Researcher: The target is a bacterial IS200/IS605 family transposase.

Target sequence: MIKVLCVMKEKQSLSEVDKTKLYHVVFPTYGRLPLLVNPEQQQYVCTIVEEMIRFHTINISAYKVLTDHVHLLVKKEPGQSLPYIVKIVKGRTTHYFFQKYSDFKIDVGRSRLWAKGYHYTEIESERQLHVTTQYIKNNFDKYKNCK

Starting binder: MTDEEIEAKLTPEQREQFESAVEILRANEKGGVFSPTFEINGIPLTFTGVSDPEDYPAEREHFIENMANMMDFFLKQ

This is the structural model for those sequences.
């Protein structure tokens, strides 16, 4: 049985918000332009993400970098915030990307790789976690993607 | 997946709920936070968008597209 319910939910209490939580996070490139169409450049973004995982900068259990957006499955620890986690991922990927591809330009006053916003889903069950993980790993790409 | 493609797969009630969320998102010129919830195959999915007016409408349309793609994926599970 399939149900679709569109409801504006209120947040849980503040004490519950500060718990360890799992999130599926998505954000596009600046202007949703196909900035990562070059496979070598797309793979370099993956390399930066892998370094953040290896050095435990951010707890990322699955990810996919696509031509014009990124999917992350992140674990937010107590004392972290999701905006902070997103800022770290965007900041580090932008910094090292333009360090390596210094001749690559994005003309909007400043060099930007990503949009400022993002969207997410909180993962509240094991079934949701499983399906979301499969969605990230098996994600379609209207362009070819980084594997 | 386009708005039209996901709307064709939904029941009339589901379609109305998705269209309402899309209408709210597309009426928003200032960005901000919007969190519609859909229940697909018994799983509640609350999609929260955090947007900045500088990057609207590209962020808005990407959010709508991702909601549609995820609902379709969850429907197939």
């Amino acid at each position: 049985m399939i149900k679709v319910l569109c409801v504006m939910k209120e947040k849980q209490s503040l004490s519950e918000v500060d718990k360890t939580k799992l999130y599926h996070v998505v954000f596009p490139t600046y202007g949703r332009l196909p900035l990562l169409v070059n496979p070598e450049q797309q793979q370099y973004v993956c390399t930066i993400v892998e370094e953040m995982i290896r050095f435990h900068t951010i707890n990322i259990s699955a990810y996919k970098v696509l031509t014009d957006h990124v999917h992350l499955l992140v674990k937010k620890e107590p004392g972290q915030s999701l905006p902070y986690i997103v800022k770290i991922v965007k900041g580090r990927t932008t910094h090292y990307f333009f360090q390596k591809y210094s001749d690559f330009k994005i003309d909007v006053g400043r060099s930007r790789l990503w949009a400022k916003g993002y969207h997410y889903t909180e993962i509240e069950s094991e079934r949701q976690l499983h399906v979301t993980t499969q969605y990230i790993k098996n994600n379609f790409d209207k362009y070819k993607n980084c594997k | 997946m386009t708005d039209e493609e996901i709307e064709a797969k939904l029941t009339p009630e589901q379609r109305e709920q998705f269209e309402s969320a899309v209408e709210i998102l597309r009426a928003n010129e200032k960005g901000g936070v919007f969190s519609p919830t859909f229940e697909i195959n018994g799983i509640p999915l609350t999609f929260t968008g955090v947007s900045d007016p500088e990057d609207y409408p590209a962020e808005r349309e990407h959010f709508i597209e991702n909601m549609a793609n995820m609902m379709d994926f969850f429907l197939k599970q």

Modeller: All the structures and binding effects here are computed, not measured.

Researcher: Give me a call on H62Q in the binder: keep, cut, or indifferent?

Modeller: Keep; predicted binding improves. In the binder's third helix, H62 rests against target P28, R32, H69 and H119. Glutamine gives up H119 but hydrogen-bonds to R32, which binder A58 now also touches. Its flexible amide may suit that arginine better than a rigid ring does. This design becomes the current lead.

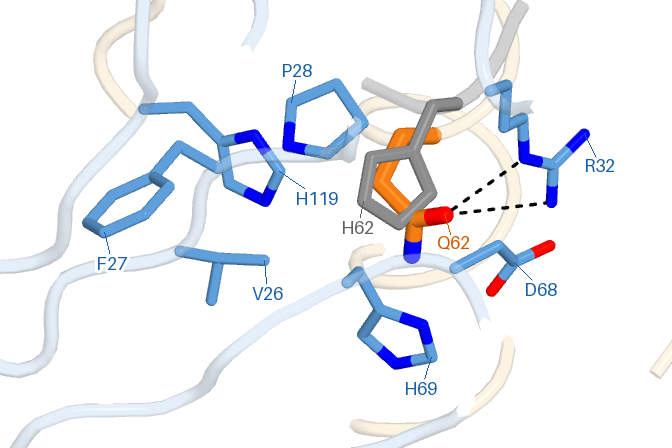
H62Q, with the old side chain gray, the new one orange and target residues, including P28, R32, H69 and H119, blue. Each close-up shows one of several predicted models, with close polar atoms joined by dashes; the text counts only contacts that most of the models share.

Researcher: Rate E59D: helps, hurts, or neutral?

Modeller: Neutral, by prediction. In the same helix, the shorter aspartate loses contact with target A115 but retains the hydrogen bond to the backbone of G117, which may be what matters more. The lead keeps E59.

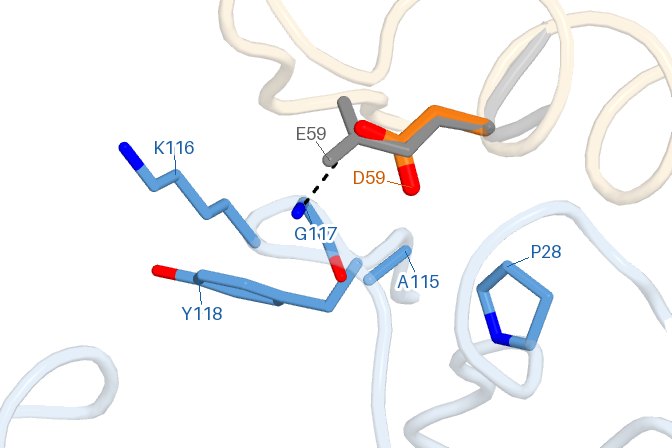
E59D beside target A115, K116 and G117.

Researcher: Could T46N give the binder a tighter hold on the target?

Modeller: No, the predicted hold is far looser, so T46 stays. This second-strand threonine only grazes target Y120, T121 and E122. Asparagine makes no lasting contact, the binder shifts position, and its L45 and Q62 lose their packing against target Q128 and R32, respectively. Asparagine's poor fit to strands may be responsible, since there is little direct contact to lose.

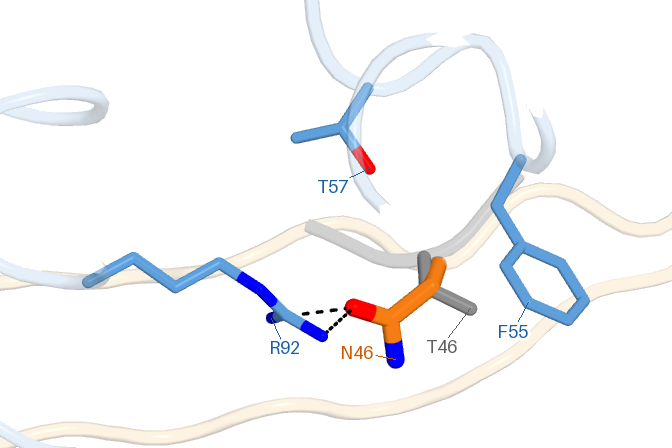
T46N, with the old binder overlaid on the new pose, near target F55, T57 and R92.

Researcher: My colleague thinks Q77I binds more poorly than the current lead. Is that true?

Modeller: No, predicted binding is comparable. The binder's final residue leans on target V131 either way, and a more hydrophobic side chain finds no new partner. Q77 remains.

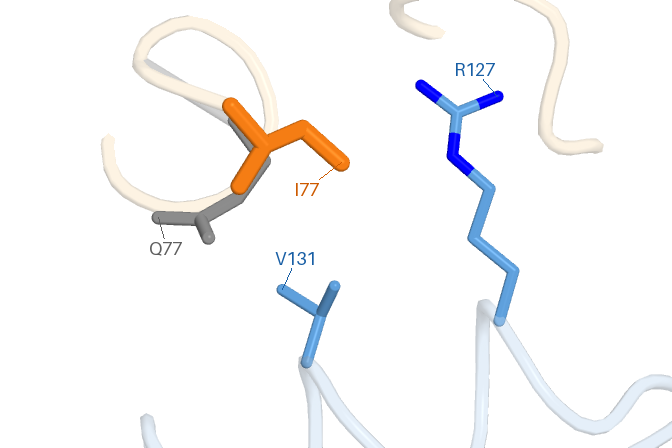
Q77I near target R127 and V131.

Researcher: Is D52N expected to increase affinity?

Modeller: No; no change is expected, and it is not adopted. Both side chains lie against target K116 from the loop after the second strand, suggesting that this contact does not need a negative charge.

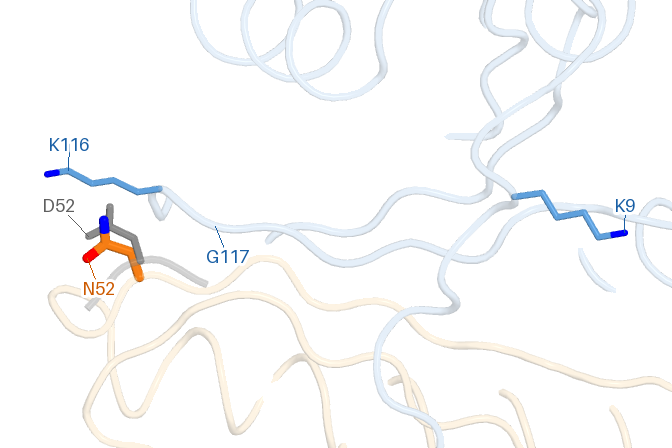
D52N with target K9, K116 and G117.

Researcher: Which direction does binding move with P36V and G49L together?

Modeller: Upward, in the prediction. Position 36, in the first strand, has no stable target contact before or after. In the second strand, G49 only brushes target Y118 and H119, whereas leucine packs against H119. Packing on target R32 also passes from binder Q62 to E61. Leucine may fill a gap, and replacing proline and glycine may steady the strands, but neither change can be credited alone. Both join the current lead.

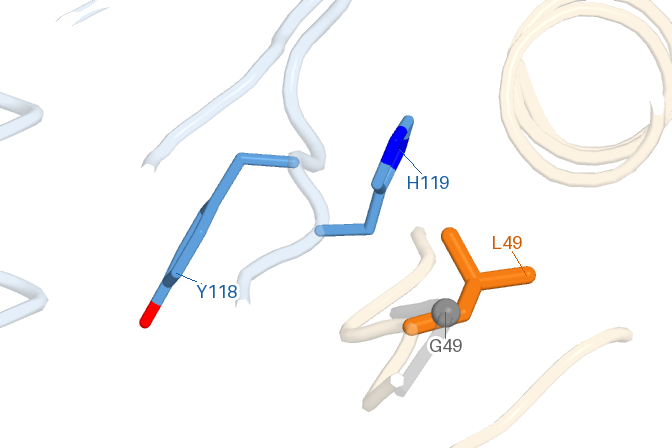
G49L beside target Y118 and H119.

Researcher: Keep, cut, or indifferent on F73H with Q77Y?

Modeller: Indifferent; computed binding is flat. Late in the third helix, histidine preserves phenylalanine's contacts with target V131, Q134 and Y135 and adds hydrogen bonds to the backbone of V131 and Y135. Y77 still touches V131, and its backbone bonds to target R127, while binder M70 loses target T132. The new bonds may merely repay the cost of burying polar groups. Neither change is kept.

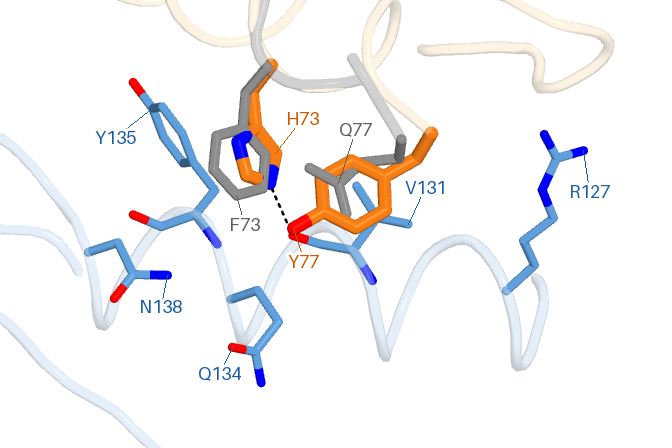
F73H and Q77Y with target R127, V131, Q134 and Y135.

Researcher: How would you rate E13D?

Modeller: Neutral in the model. This second-helix position makes no persistent target contact with either acid, so shortening it has little to disturb. E13 stays.

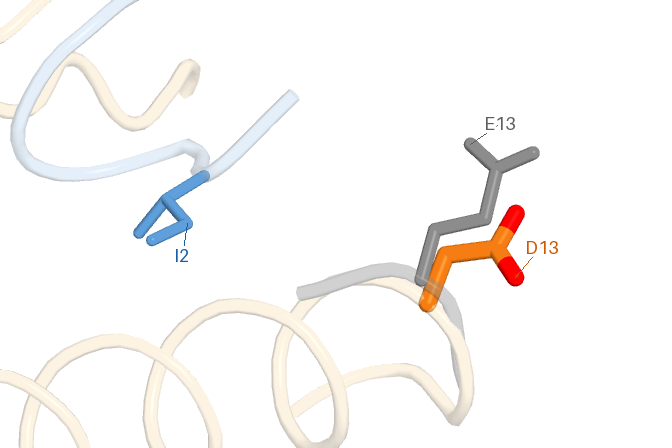
E13D with target I2.

Researcher: Could E61L tighten the hold?

Modeller: No, the predicted hold stays similar. Both residues pack against target R32 from the third helix, and binder Q62 regains its packing there. Position 61 seems to offer surface more than charge. The lead retains E61.

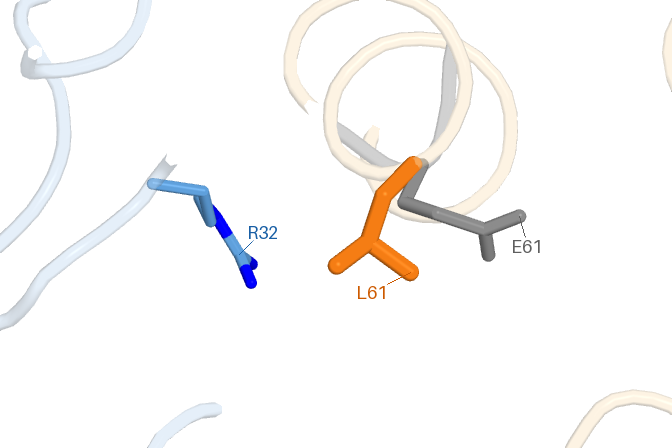
E61L beside target R32.

Researcher: My colleague suspects F63Y weakens binding relative to the lead. Your opinion?

Modeller: Binding is predicted to be comparable. Either ring sits against target H119 from the third helix, and the hydroxyl gains no target partner. A backbone hydrogen bond appears between binder T46 and target T121, without evident benefit. F63 stays.

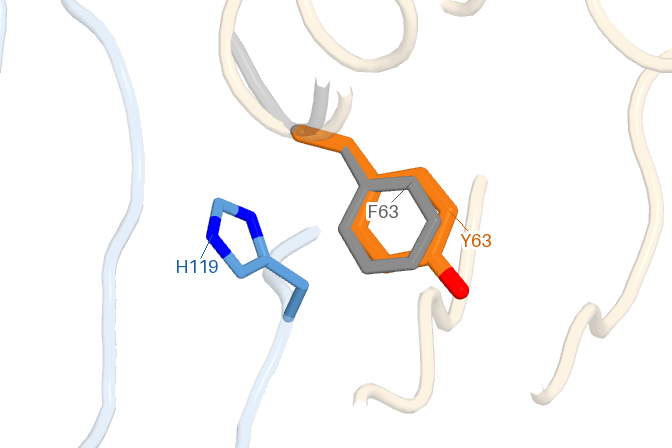
F63Y against target H119.

Researcher: Should we expect higher affinity from Q62R?

Modeller: No; it is expected to stay level. Arginine keeps target P28 and H69, reaches V26, hydrogen-bonds to H69 and forms a salt bridge with D68. However, it replaces the hydrogen bond to target R32 with a close approach of two positive charges, which plausibly cancels those gains. Q62 remains.

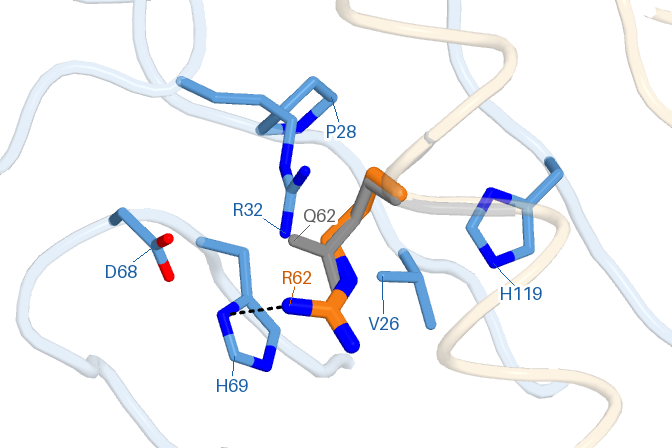
Q62R among target V26, P28, R32, D68 and H69.

Researcher: Which way does binding go with K30E and Q62D?

Modeller: Nowhere; the prediction stays flat. Loop position 30 has no sustained target contact with either charge. D62 forms a salt bridge with target R32 and a hydrogen bond to H119, but leaves H69, and binder N66 loses its own bond to H119. This looks like an exchange of polar partners, though the paired change prevents a separate verdict. Neither is carried forward.

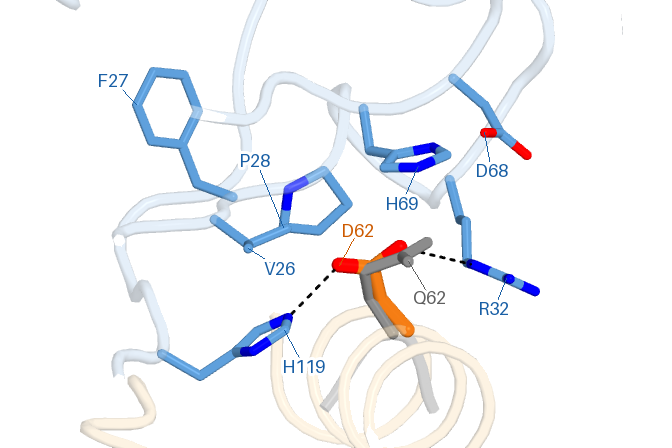
Q62D among target P28, R32, H69 and H119.

Researcher: Your call on V33E: keep, cut, or indifferent?

Modeller: Indifferent; modelled binding is flat. In the first strand, valine skims target V7 and M8, while glutamate skims L5, C6 and Y120. Both seem too peripheral to matter much. The backbone bond from binder T46 to target T121 appears again, but the lead keeps V33.

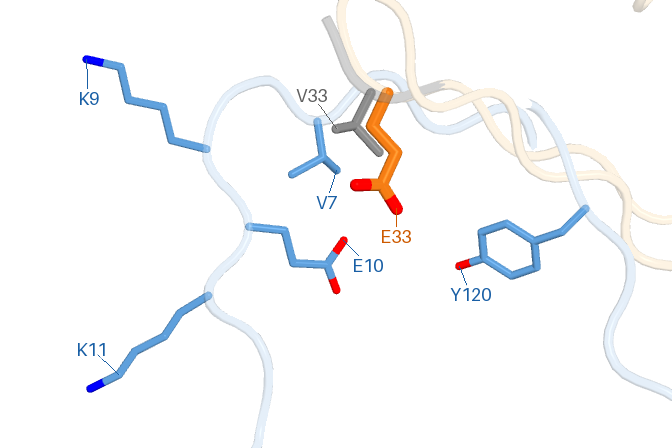
V33E near target V7, K9 and Y120.

Researcher: Does Q17Y help, hurt, or do neither?

Modeller: Neither, by prediction. From the second helix, glutamine touches target I2, and the larger tyrosine extends to K3 and V4. Meanwhile, binder M70 loses target T132, possibly offsetting the added surface. Q17 stays.

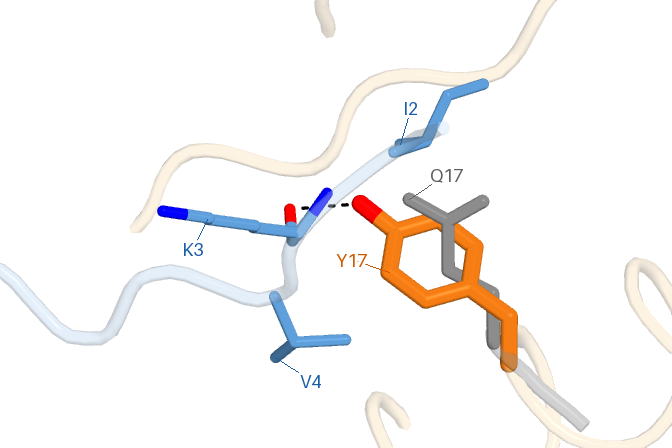
Q17Y alongside target I2, K3 and V4.

Researcher: Could T46A with N69L give a tighter hold?

Modeller: No, the computed hold is similar, and both are left out. Alanine grazes target Y120, T121 and E122 as threonine does, and third-helix L69 meets target Y135 as asparagine does. Threonine therefore seems dispensable at 46, at least in this pairing, which points to a problem with asparagine itself in T46N.

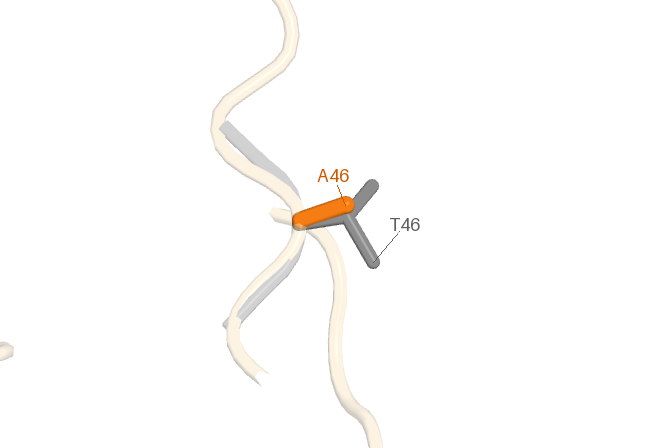
T46A, with no target residue near enough to be drawn.

Researcher: Is my colleague right that N69M binds more poorly than the lead?

Modeller: No, the two are comparable in the prediction. Methionine also rests on target Y135 and reaches nothing new, so extra hydrophobicity seems to earn little here. N69 remains.

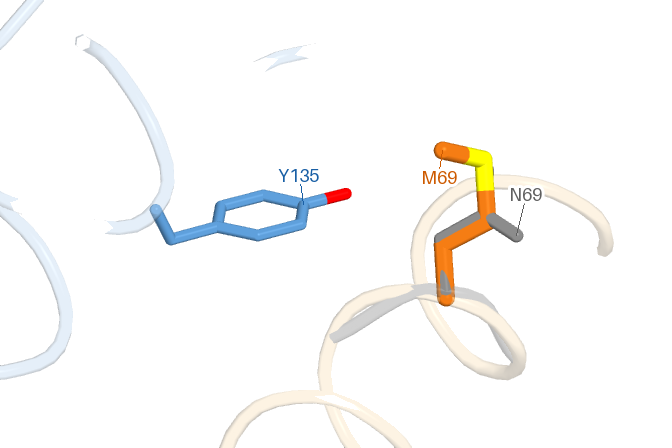
N69M against target Y135.

Researcher: Are L45I and F74I together expected to raise affinity?

Modeller: No; no change is expected. In the second strand, I45 keeps target Q128 and adds T121. In the third helix, the smaller I74 keeps target V131 but loses Q128 and T132. Binder I43 and F47 gain target V131 and T121, respectively, while binder M70 and F73 lose target H24 and V131. The hydrophobic cluster apparently repacks with gains balancing losses. Neither change is kept.

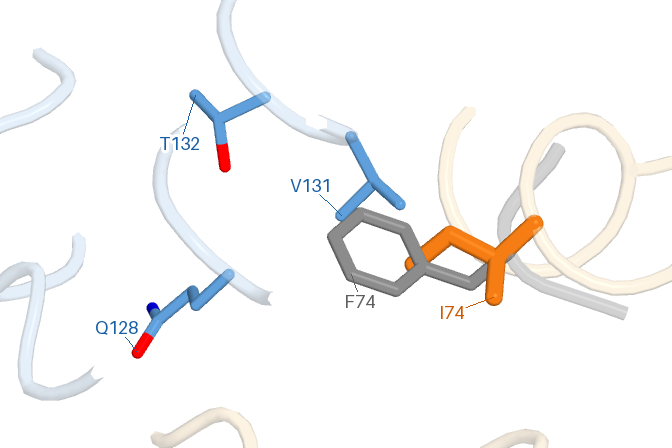
F74I near target Q128, V131 and T132.

Researcher: Which design is best overall?

Modeller: The one carrying H62Q, P36V and G49L, which is predicted to bind far better than the start, with a confidently modelled interface.

Final binder: MTDEEIEAKLTPEQREQFESAVEILRANEKGGVFSVTFEINGIPLTFTLVSDPEDYPAEREQFIENMANMMDFFLKQ

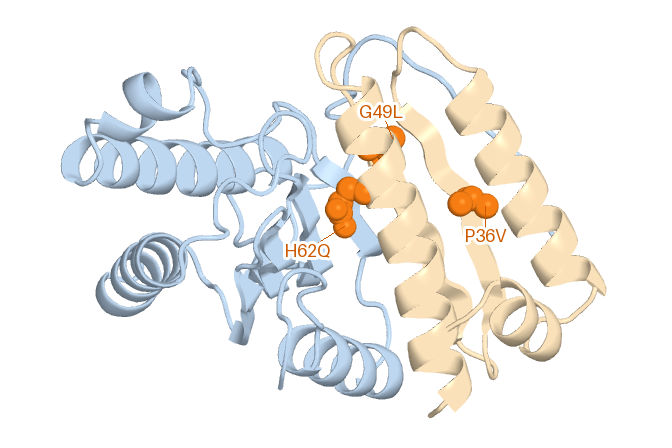
The final complex, with the target pale blue, the binder pale orange and side chains that differ from the start as orange spheres.

Researcher: What does this target want from a binder?

Modeller: The predictions favor a strand paired with the target's own, with binder T48 and V50 making backbone hydrogen bonds to target Y120 and Y118. They favor leucine at 49 against target H119 together with valine at 36, in place of glycine and proline.

The modelled interface also uses acids: binder E54 and D55 face target R112 and K116, and E65 pairs with target R32 and K142. These are never varied, so their individual worth is unknown. Binder N66 hydrogen-bonds to target H119 and Y135, and position 62 favors glutamine over histidine, with arginine tolerated but no better.

Largely hydrophobic side chains at binder 43, 45, 70, 73 and 74 cover the target helix from R127 to Y135, with some freedom in shape. Added bulk or hydrophobicity at 17, 69 or 77 brings no predicted gain. The clearest thing to avoid is asparagine at 46, where a position that hardly meets the target can still upset the whole predicted pose.